The target was the single-stranded DNA-binding protein from Clostridia, which may be represented here by only one domain: MLNKSILMGRLTADAETKTFDEKKRVSKFTLAVDRDYIDKEGNRDTDFIQIVAWNLPEKFIAKYLKKGELVAAEGRLQTRKYEKEEIHYVTELYADSVHPTNFKKNE
The binder was a nanobody, numbered sequentially along the chain shown rather than by an antibody scheme, and its starting sequence was: QVQLQESGGGLVQAGGSLRLSCAASGQTLNIDIMGWFRQAPGKEREFVALIILVIDKAYYADSVQGRFTISRDNAETTVYLQMNSLKPEDTAVYYCAADSLESLPSQSEIDYWGQGTQVTVSS

Co-folded model of the target and the binder:
Amino acid sequence: MLNKSILMGRLTADAETKTFDEKKRVSKFTLAVDRDYIDKEGNRDTDFIQIVAWNLPEKFIAKYLKKGELVAAEGRLQTRKYEKEEIHYVTELYADSVHPTNFKKNE
Amino acid sequence: QVQLQESGGGLVQAGGSLRLSCAASGQTLNIDIMGWFRQAPGKEREFVALIILVIDKAYYADSVQGRFTISRDNAETTVYLQMNSLKPEDTAVYYCAADSLESLPSQSEIDYWGQGTQVTVSS
């Protein structure tokens, strides 16, 4: 069935990455996505969207997945559950791609 | 509180096949990733394959791509490693591994390991 999401936002913290081998790793991070409008009280609300991305290159993570960086992500929404005293349900964007918006020189 | 039990290891001639199984028990709701690592004598443990349970997506080390297939049982937390076209270089102790996406960021290590099962490929 159709399941696609595209969003842009700023990382709320540095991405957290677990490495299984040279080429296989998973990164988790949260994007703060501001809404398009200001409410009647003068505030702009923010959505906090959890992102899971597999196998991003190490150098890409180091350069672009730091707190405050603005990135775009696109992929599919997936639910999973975990148990911590009780069962919790989370919805995460499993990214097919992550794009920097402020390109940096390679070093 | 997860236990992993491997089975299916043994001795096989080069070119042959083996199927490993790993059954997880205990608090298996928290397992998001299962996989296989191997360690040959005198070498460091190396990645072989993993499967992301929620999306049923598998990844393989380059050295086994096309020869090994990881799969899962939908009804239980059990994964299999079908090893075809085995080579003497595949000789190792194979360890089942399980991990949680909730252990990010608190742990950099694999959450759970099995006891290992010996695979020996003779020429």
Everything reported below is computed: the structures are models, and each verdict rests on how a structure prediction model scored the interface, not on a laboratory measurement.

The first mutant carried Ile55Leu, in CDR2, and computed binding was essentially unchanged, so the starting design remained the parent. Ile55 had rested against the target's Gln78 and Tyr94, and Leu55 touched the same two residues. The two side chains are equally large and equally apolar, which probably explains why the model hardly distinguished them.

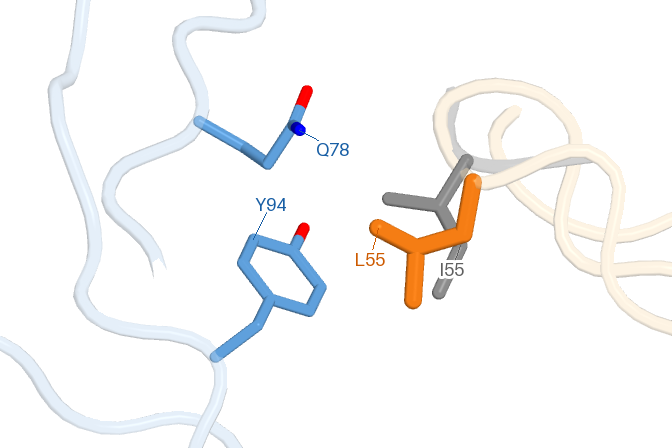
Close-up of Ile55Leu, with the old side chain in gray, the new one in orange and the target's Gln78 and Tyr94 in blue. The close-ups each come from a single predicted structure, whose polar contacts are dashed; the discussion ignores those that don't recur across predictions.

The next mutant combined Asp32Leu in CDR1 with Ser103Phe in CDR3. The pair ranked lower than the parent and was not kept. In the parent, Asp32 formed a salt bridge with the target's Arg80, while Ser103 made only marginal contact with Lys18. Leu32 still lay against Arg80 but could not pair with its charge. Phe103 reached Glu16, Thr17, Lys18 and Lys28, yet Leu29, Ile33 and Leu101 each lost a contact elsewhere. The lost charge pairing may have contributed, but the two mutations were made together and their effects cannot be separated.

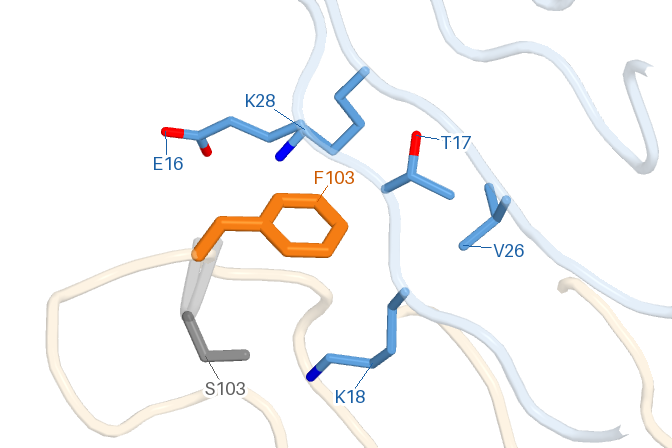
Close-up of Ser103Phe, with the old binder laid onto the new pose, beside the target's Glu16, Thr17, Lys18, Val26 and Lys28.

Ile33Ala, in CDR1, was predicted to be strongly harmful, and the parent stood. Ile33 had filled space against two aromatic residues of the target, Phe20 and Trp54. For the alanine mutant the model produced no interface reliable enough to read contacts from, so what replaced them is unknown. A plausible reason for the large drop is that alanine is too small to cover these two rings.

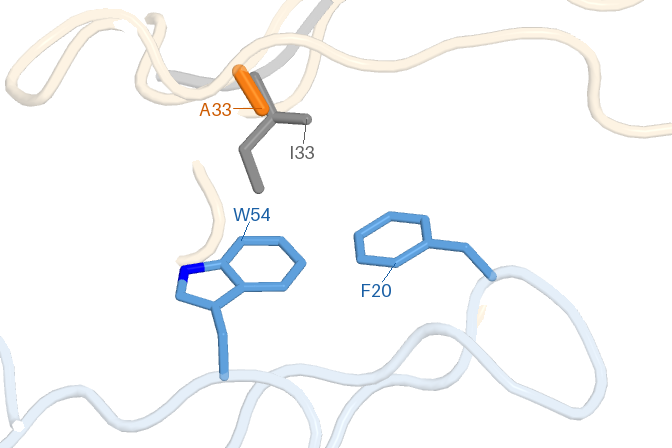
Close-up of Ile33Ala, near the target's Phe20 and Trp54.

Leu29Phe, also in CDR1, made the design less likely to bind, by the model, and was discarded. Leu29 had touched the target's Lys81, Glu83 and Ile87; Phe29 kept Lys81 and Ile87 but lost Glu83. The added aromatic bulk therefore brought no new contact, and it may simply have been too large for this spot.

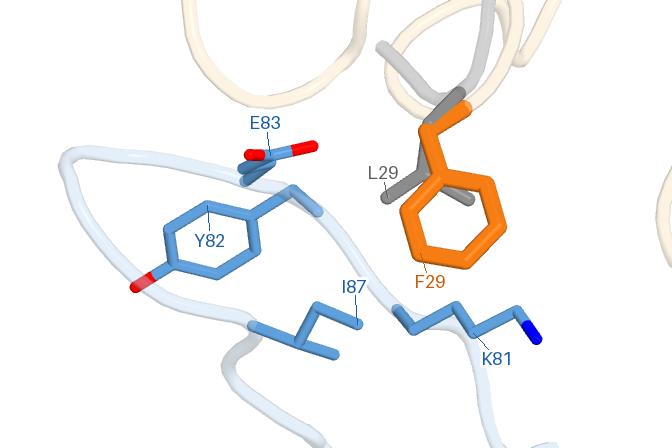
Close-up of Leu29Phe, with the target's Lys81, Tyr82, Glu83 and Ile87.

At the same position, Leu29Thr was predicted to be harmless: it ranked level with the parent, which was retained. Thr29 gave up Ile87 but kept Lys81 and Glu83 and added Tyr82, which the neighbouring Asn30 now touched as well. Threonine is smaller and more polar than leucine, so this edge of the interface, lined by charged residues as well as Ile87, does not appear to demand a greasy side chain.

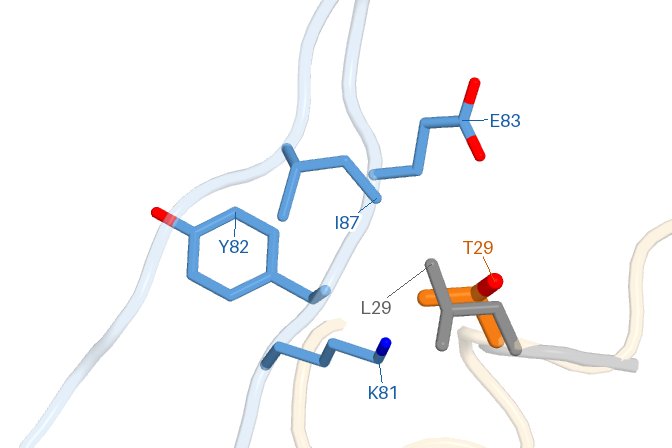
Close-up of Leu29Thr, with the target's Lys81, Tyr82, Glu83 and Ile87.

Leu101Ile, in CDR3, caused the modelled interface to deteriorate, and the parent was unchanged. Leu101 had sat against the target's Val26 and Arg80, while its backbone hydrogen-bonded to Lys28. Ile101 preserved the backbone bond and the Arg80 contact but exchanged Val26 for Tyr94. Since the two residues match in size and polarity, the different branching of isoleucine may have mattered; the contacts alone do not settle it.

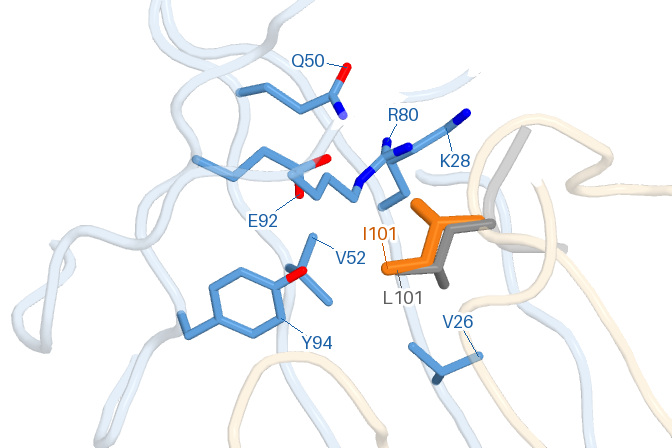
Close-up of Leu101Ile, among the target's Val26, Lys28, Gln50, Val52, Arg80, Glu92 and Tyr94.

A double mutant followed, with Leu104Met and Ser108Asp, both in CDR3. Computed binding went up, and this mutant became the new parent. Leu104 had touched the target's Lys18 and Lys28; Met104 covered those and also Glu16, Thr17 and Val26. Ser108 had only grazed Lys18, and Asp108 was scarcely closer, lying at the margin of Thr17, Lys18 and Thr19. The broader reach of methionine and a negative charge near Lys18 are both reasonable contributors, but neither mutation was tested alone.

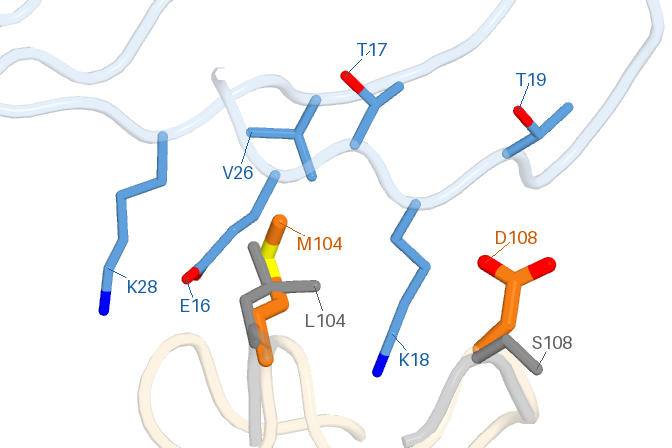
Close-up of Leu104Met and Ser108Asp, with the target's Glu16, Thr17, Lys18, Thr19, Val26 and Lys28.

Gln107Ser, again in CDR3, left the predicted ranking about where it was, and the parent was kept. Both the original glutamine and the shorter serine made only slight contact with the target's Lys18. A side chain that contributes so little in the model can probably be shortened at little cost.

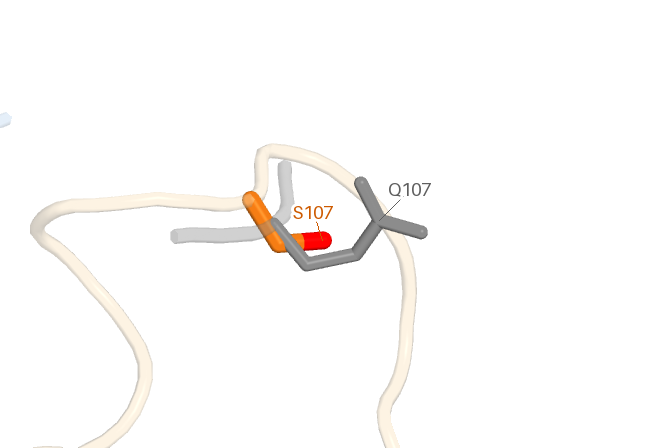
Close-up of Gln107Ser, where no target residue lies close enough to be drawn.

Asn30Phe, in CDR1, sent computed binding down sharply, and the mutant was rejected. The side chain of Asn30 had hydrogen-bonded to the backbone of the target's Glu83. Phe30 lost that bond, although it lay against Lys81, Tyr82, Glu83 and Ile87; nearby, Leu29 lost its contact with Ile87. More contacts thus accompanied a much poorer prediction, which suggests that the polar bond counted for more than the added apolar surface.

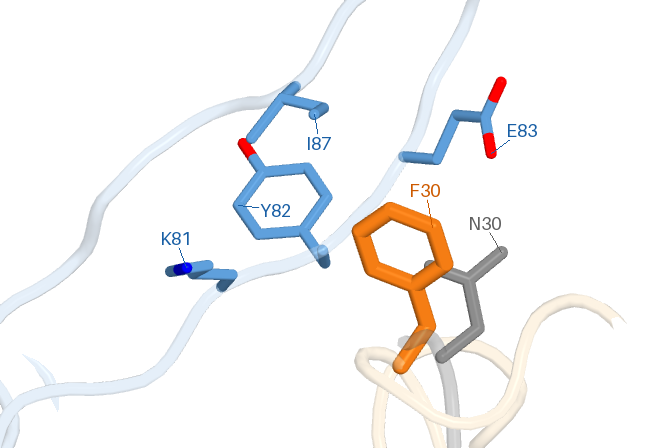
Close-up of Asn30Phe, with the target's Lys81, Tyr82, Glu83 and Ile87.

Ile33Ser in CDR1 was then combined with Ser103Glu in CDR3. This mutant ranked lower, and the parent was carried on. Ser33 kept contact with the target's Trp54 but no longer reached Phe20. Ser103, which in this parent hydrogen-bonded to Lys18, became a glutamate that only skimmed it. Asp111 gained a salt bridge with Lys18, but Phe47 lost Phe20, Tyr59 lost Trp54, and the backbone bond from Glu109 to Lys18 disappeared. A small polar residue is a poor match for the aromatic pair beneath position 33, which is a likely part of the cause, though the glutamate cannot be excluded.

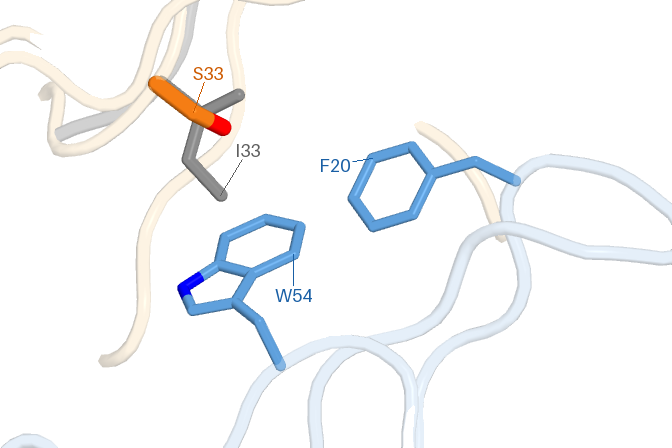
Close-up of Ile33Ser, near the target's Phe20 and Trp54.

Asp99Val, in CDR3, improved the modelled interface and was carried forward as the new parent. Asp99 had formed a salt bridge with the target's Lys18. Val99 gave that up but still touched Lys18 and now reached Phe20 too. Around it, the backbone of Asp108 bonded to Lys18, and Glu109 touched Lys18 and hydrogen-bonded through its side chain to the backbone of Thr19. Ile33 lost Phe20 and Leu101 lost Val26. An apolar side chain probably suits the ring of Phe20 better than a charged one, enough in the model to outweigh the broken salt bridge.

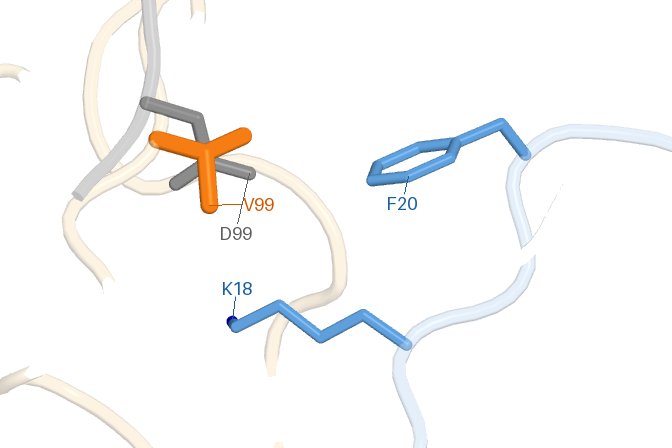
Close-up of Asp99Val, with the target's Lys18 and Phe20.

Ile52Asp, in CDR2, was also predicted to be helpful, and it too was adopted into the parent. Ile52 had only lain against the target's Trp54. Asp52 kept that contact, added one with Tyr94, and hydrogen-bonded to both residues. Val54 gained Arg80 and Asp62 touched Lys23, while Leu50 lost Trp54. The likely advantage is that aspartate can form hydrogen bonds with these aromatic residues, which the side chain of isoleucine cannot.

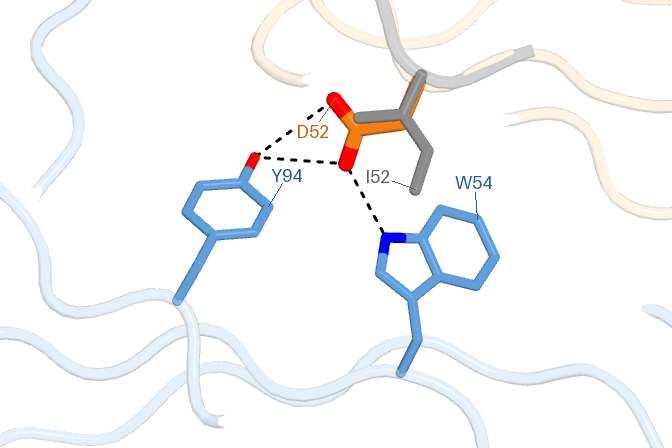
Close-up of Ile52Asp, with the target's Trp54 and Tyr94.

Glu102Gln, in CDR3, produced no meaningful shift in the prediction, so the parent stayed in place. Glu102 had made salt bridges with the target's Lys28 and Arg80, touched Tyr82, and lain close to the like-charged Glu92. Gln102 retained a hydrogen bond to Arg80 and the Tyr82 contact. Removing the negative charge cost the salt bridges but also relieved the unfavourable proximity to Glu92, and the two effects may have roughly cancelled.

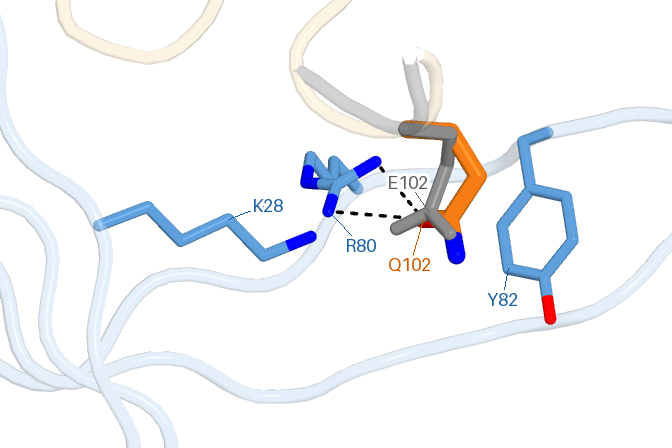
Close-up of Glu102Gln, with the target's Lys28, Arg80 and Tyr82.

The mutant with Ile33Leu in CDR1 and Val99Ile in CDR3 was level with the parent, by the model, and did not replace it. Leu33 touched the target's Trp54 just as Ile33 had, and Ile99 touched Lys18 and Phe20 just as Val99 had. The one listed loss was the salt bridge between Asp111 and Lys18. Both mutations exchanged one branched apolar residue for another, which probably accounts for the flat result, although opposing effects within the pair cannot be ruled out.

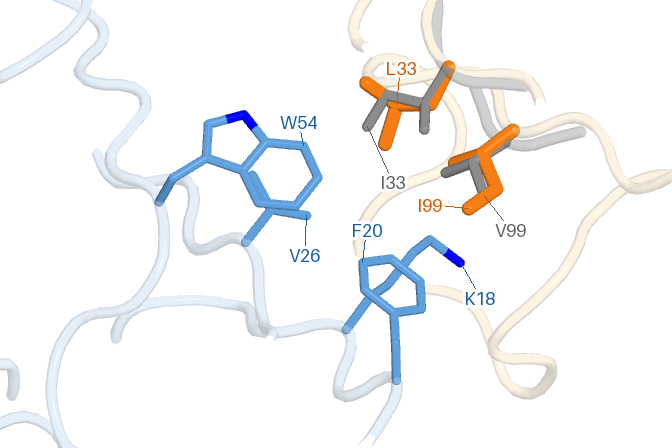
Close-up of Val99Ile and Ile33Leu, with the target's Lys18, Phe20, Val26 and Trp54.

Tyr59His, in CDR2, was predicted to be neutral, and the parent was retained. Tyr59 had touched the target's Lys24 and Trp54. His59 kept Trp54, lost Lys24 and gained a hydrogen bond to Asn55, while the backbone bond from Tyr60 to Lys24 was lost. Histidine is also a ring, so it could still cover the tryptophan, and the new polar bond may have offset what was lost at Lys24.

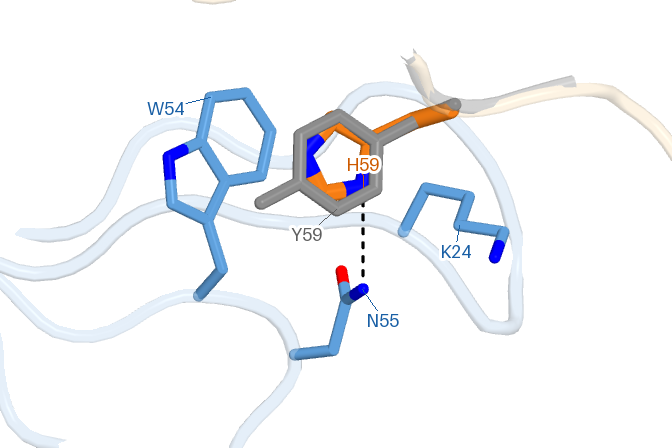
Close-up of Tyr59His, with the target's Lys24, Trp54 and Asn55.

Leu101Phe, in CDR3, ranked about equal to the parent and was not carried forward. Leu101 now touched the target's Arg80 and bonded to Lys28 through its backbone. Phe101 lost the backbone bond but spread over Lys28, Val52 and Arg80. Asp32 lost its salt bridge with Arg80, and Glu102 lost the one with Lys28. The larger apolar surface may have compensated for these polar losses.

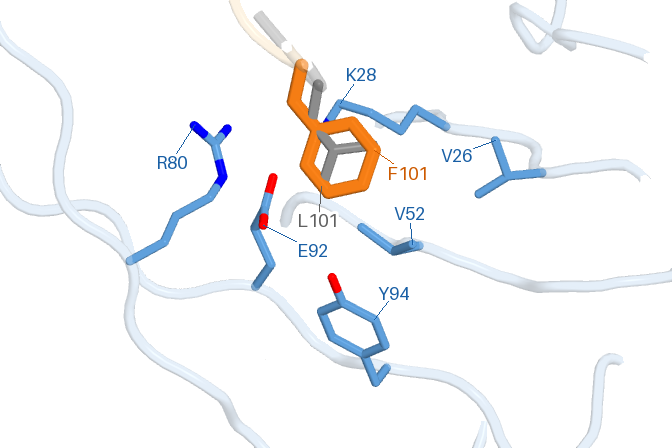
Close-up of Leu101Phe, among the target's Val26, Lys28, Val52, Arg80, Glu92 and Tyr94.

Asp32Ser, in CDR1, was predicted to be harmless, with the parent again left as it was. The salt bridge from Asp32 to the target's Arg80 vanished, and Ser32 made only slight contact with that arginine. Glu102 also paired with Arg80 in the parent, so the charge of Asp32 may have been partly redundant.

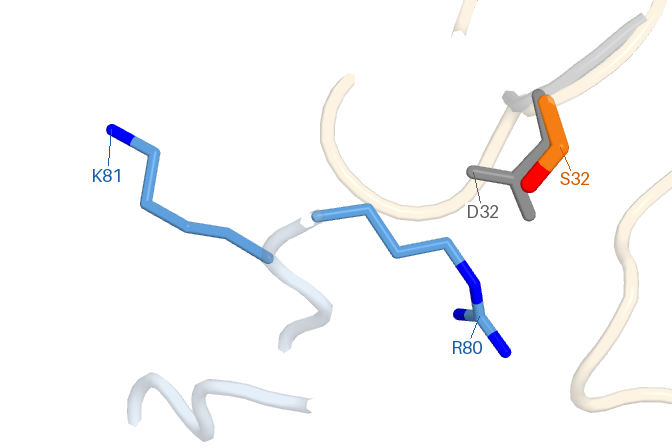
Close-up of Asp32Ser, with the target's Arg80 and Lys81.

Tyr59Phe, in CDR2, likewise gave no real change in computed binding, and the parent stood. Phe59 touched the target's Lys24 and Trp54 exactly as Tyr59 had. The mutation removes only a hydroxyl group, for which the model showed no bond to the target, so its loss was probably of little consequence.

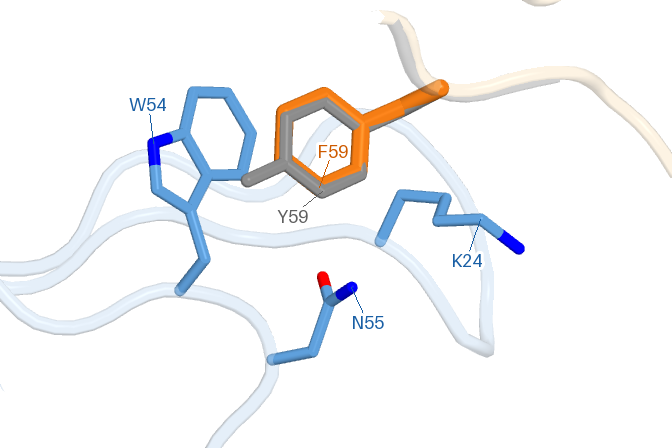
Close-up of Tyr59Phe, with the target's Lys24, Trp54 and Asn55.

Leu101Asp, in CDR3, was predicted to be harmful, and the parent was kept. Asp101 gained a salt bridge with the target's Arg80 but lost the backbone bond to Lys28. Asp32 now paired with Lys28, whereas Glu102 lost its salt bridge there and Asp52 lost its hydrogen bond to Tyr94. With Asp32 and Glu102 already nearby, a third acid probably competed for the same basic residues instead of adding to the attraction.

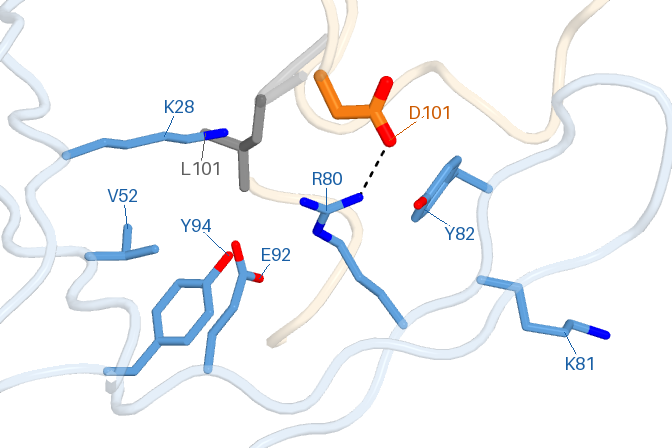
Close-up of Leu101Asp, among the target's Lys28, Val52, Arg80, Lys81, Tyr82, Glu92 and Tyr94.

The best design overall was therefore the parent established by Ile52Asp, which also carried Leu104Met, Ser108Asp and Asp99Val. It ranked far higher than the starting design, and its modelled interface was a confident one. Its sequence was: QVQLQESGGGLVQAGGSLRLSCAASGQTLNIDIMGWFRQAPGKEREFVALIDLVIDKAYYADSVQGRFTISRDNAETTVYLQMNSLKPEDTAVYYCAAVSLESMPSQDEIDYWGQGTQVTVSS

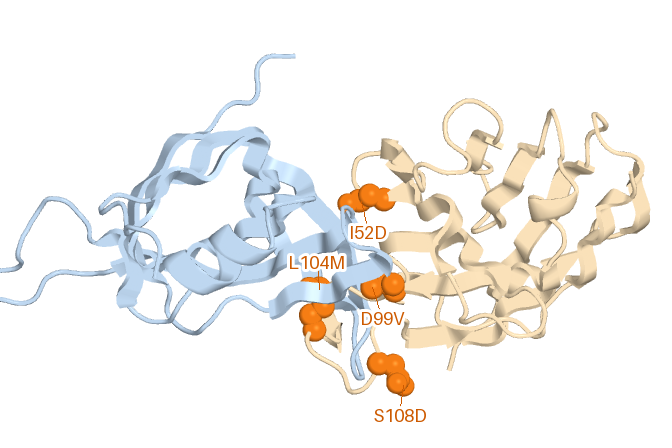
The whole final complex, with the target in pale blue, the binder in pale orange and the side chains that differ from the start shown as orange spheres.

Taken together, the predictions favored a binder that matched an aromatic patch on the target, formed by Phe20, Trp54 and Tyr94, and the basic residues around it. Position 33 called for a sizeable apolar side chain against Trp54: alanine was strongly disfavored, serine fared poorly in a double mutant, and leucine appeared acceptable, though only alongside another mutation. Position 99 favored valine over aspartate beside Phe20 and Lys18, with isoleucine apparently tolerated. Position 52 favored aspartate, which could hydrogen-bond to Trp54 and Tyr94. Position 30 needed its asparagine, or at least not a bulky apolar replacement that forfeits the bond to the backbone of Glu83.

Position 101 was best left as leucine; phenylalanine was tolerated, but isoleucine and aspartate were not. Position 29 accepted leucine or threonine but not phenylalanine. Methionine at 104 and aspartate at 108 were favored as a pair, their separate shares unknown. Other positions were more forgiving: 59 accepted phenylalanine or histidine, 55 accepted leucine, 107 accepted serine, and the acids at 32 and 102 could each be replaced singly by a neutral polar residue.

The predictions thus advised against shrinking the apolar contact at 33, against trading the polar bond at 30 for greasy surface, and against assuming that another acid near Lys28 and Arg80 must help. A new contact or salt bridge was not, by itself, a reliable sign of a better prediction.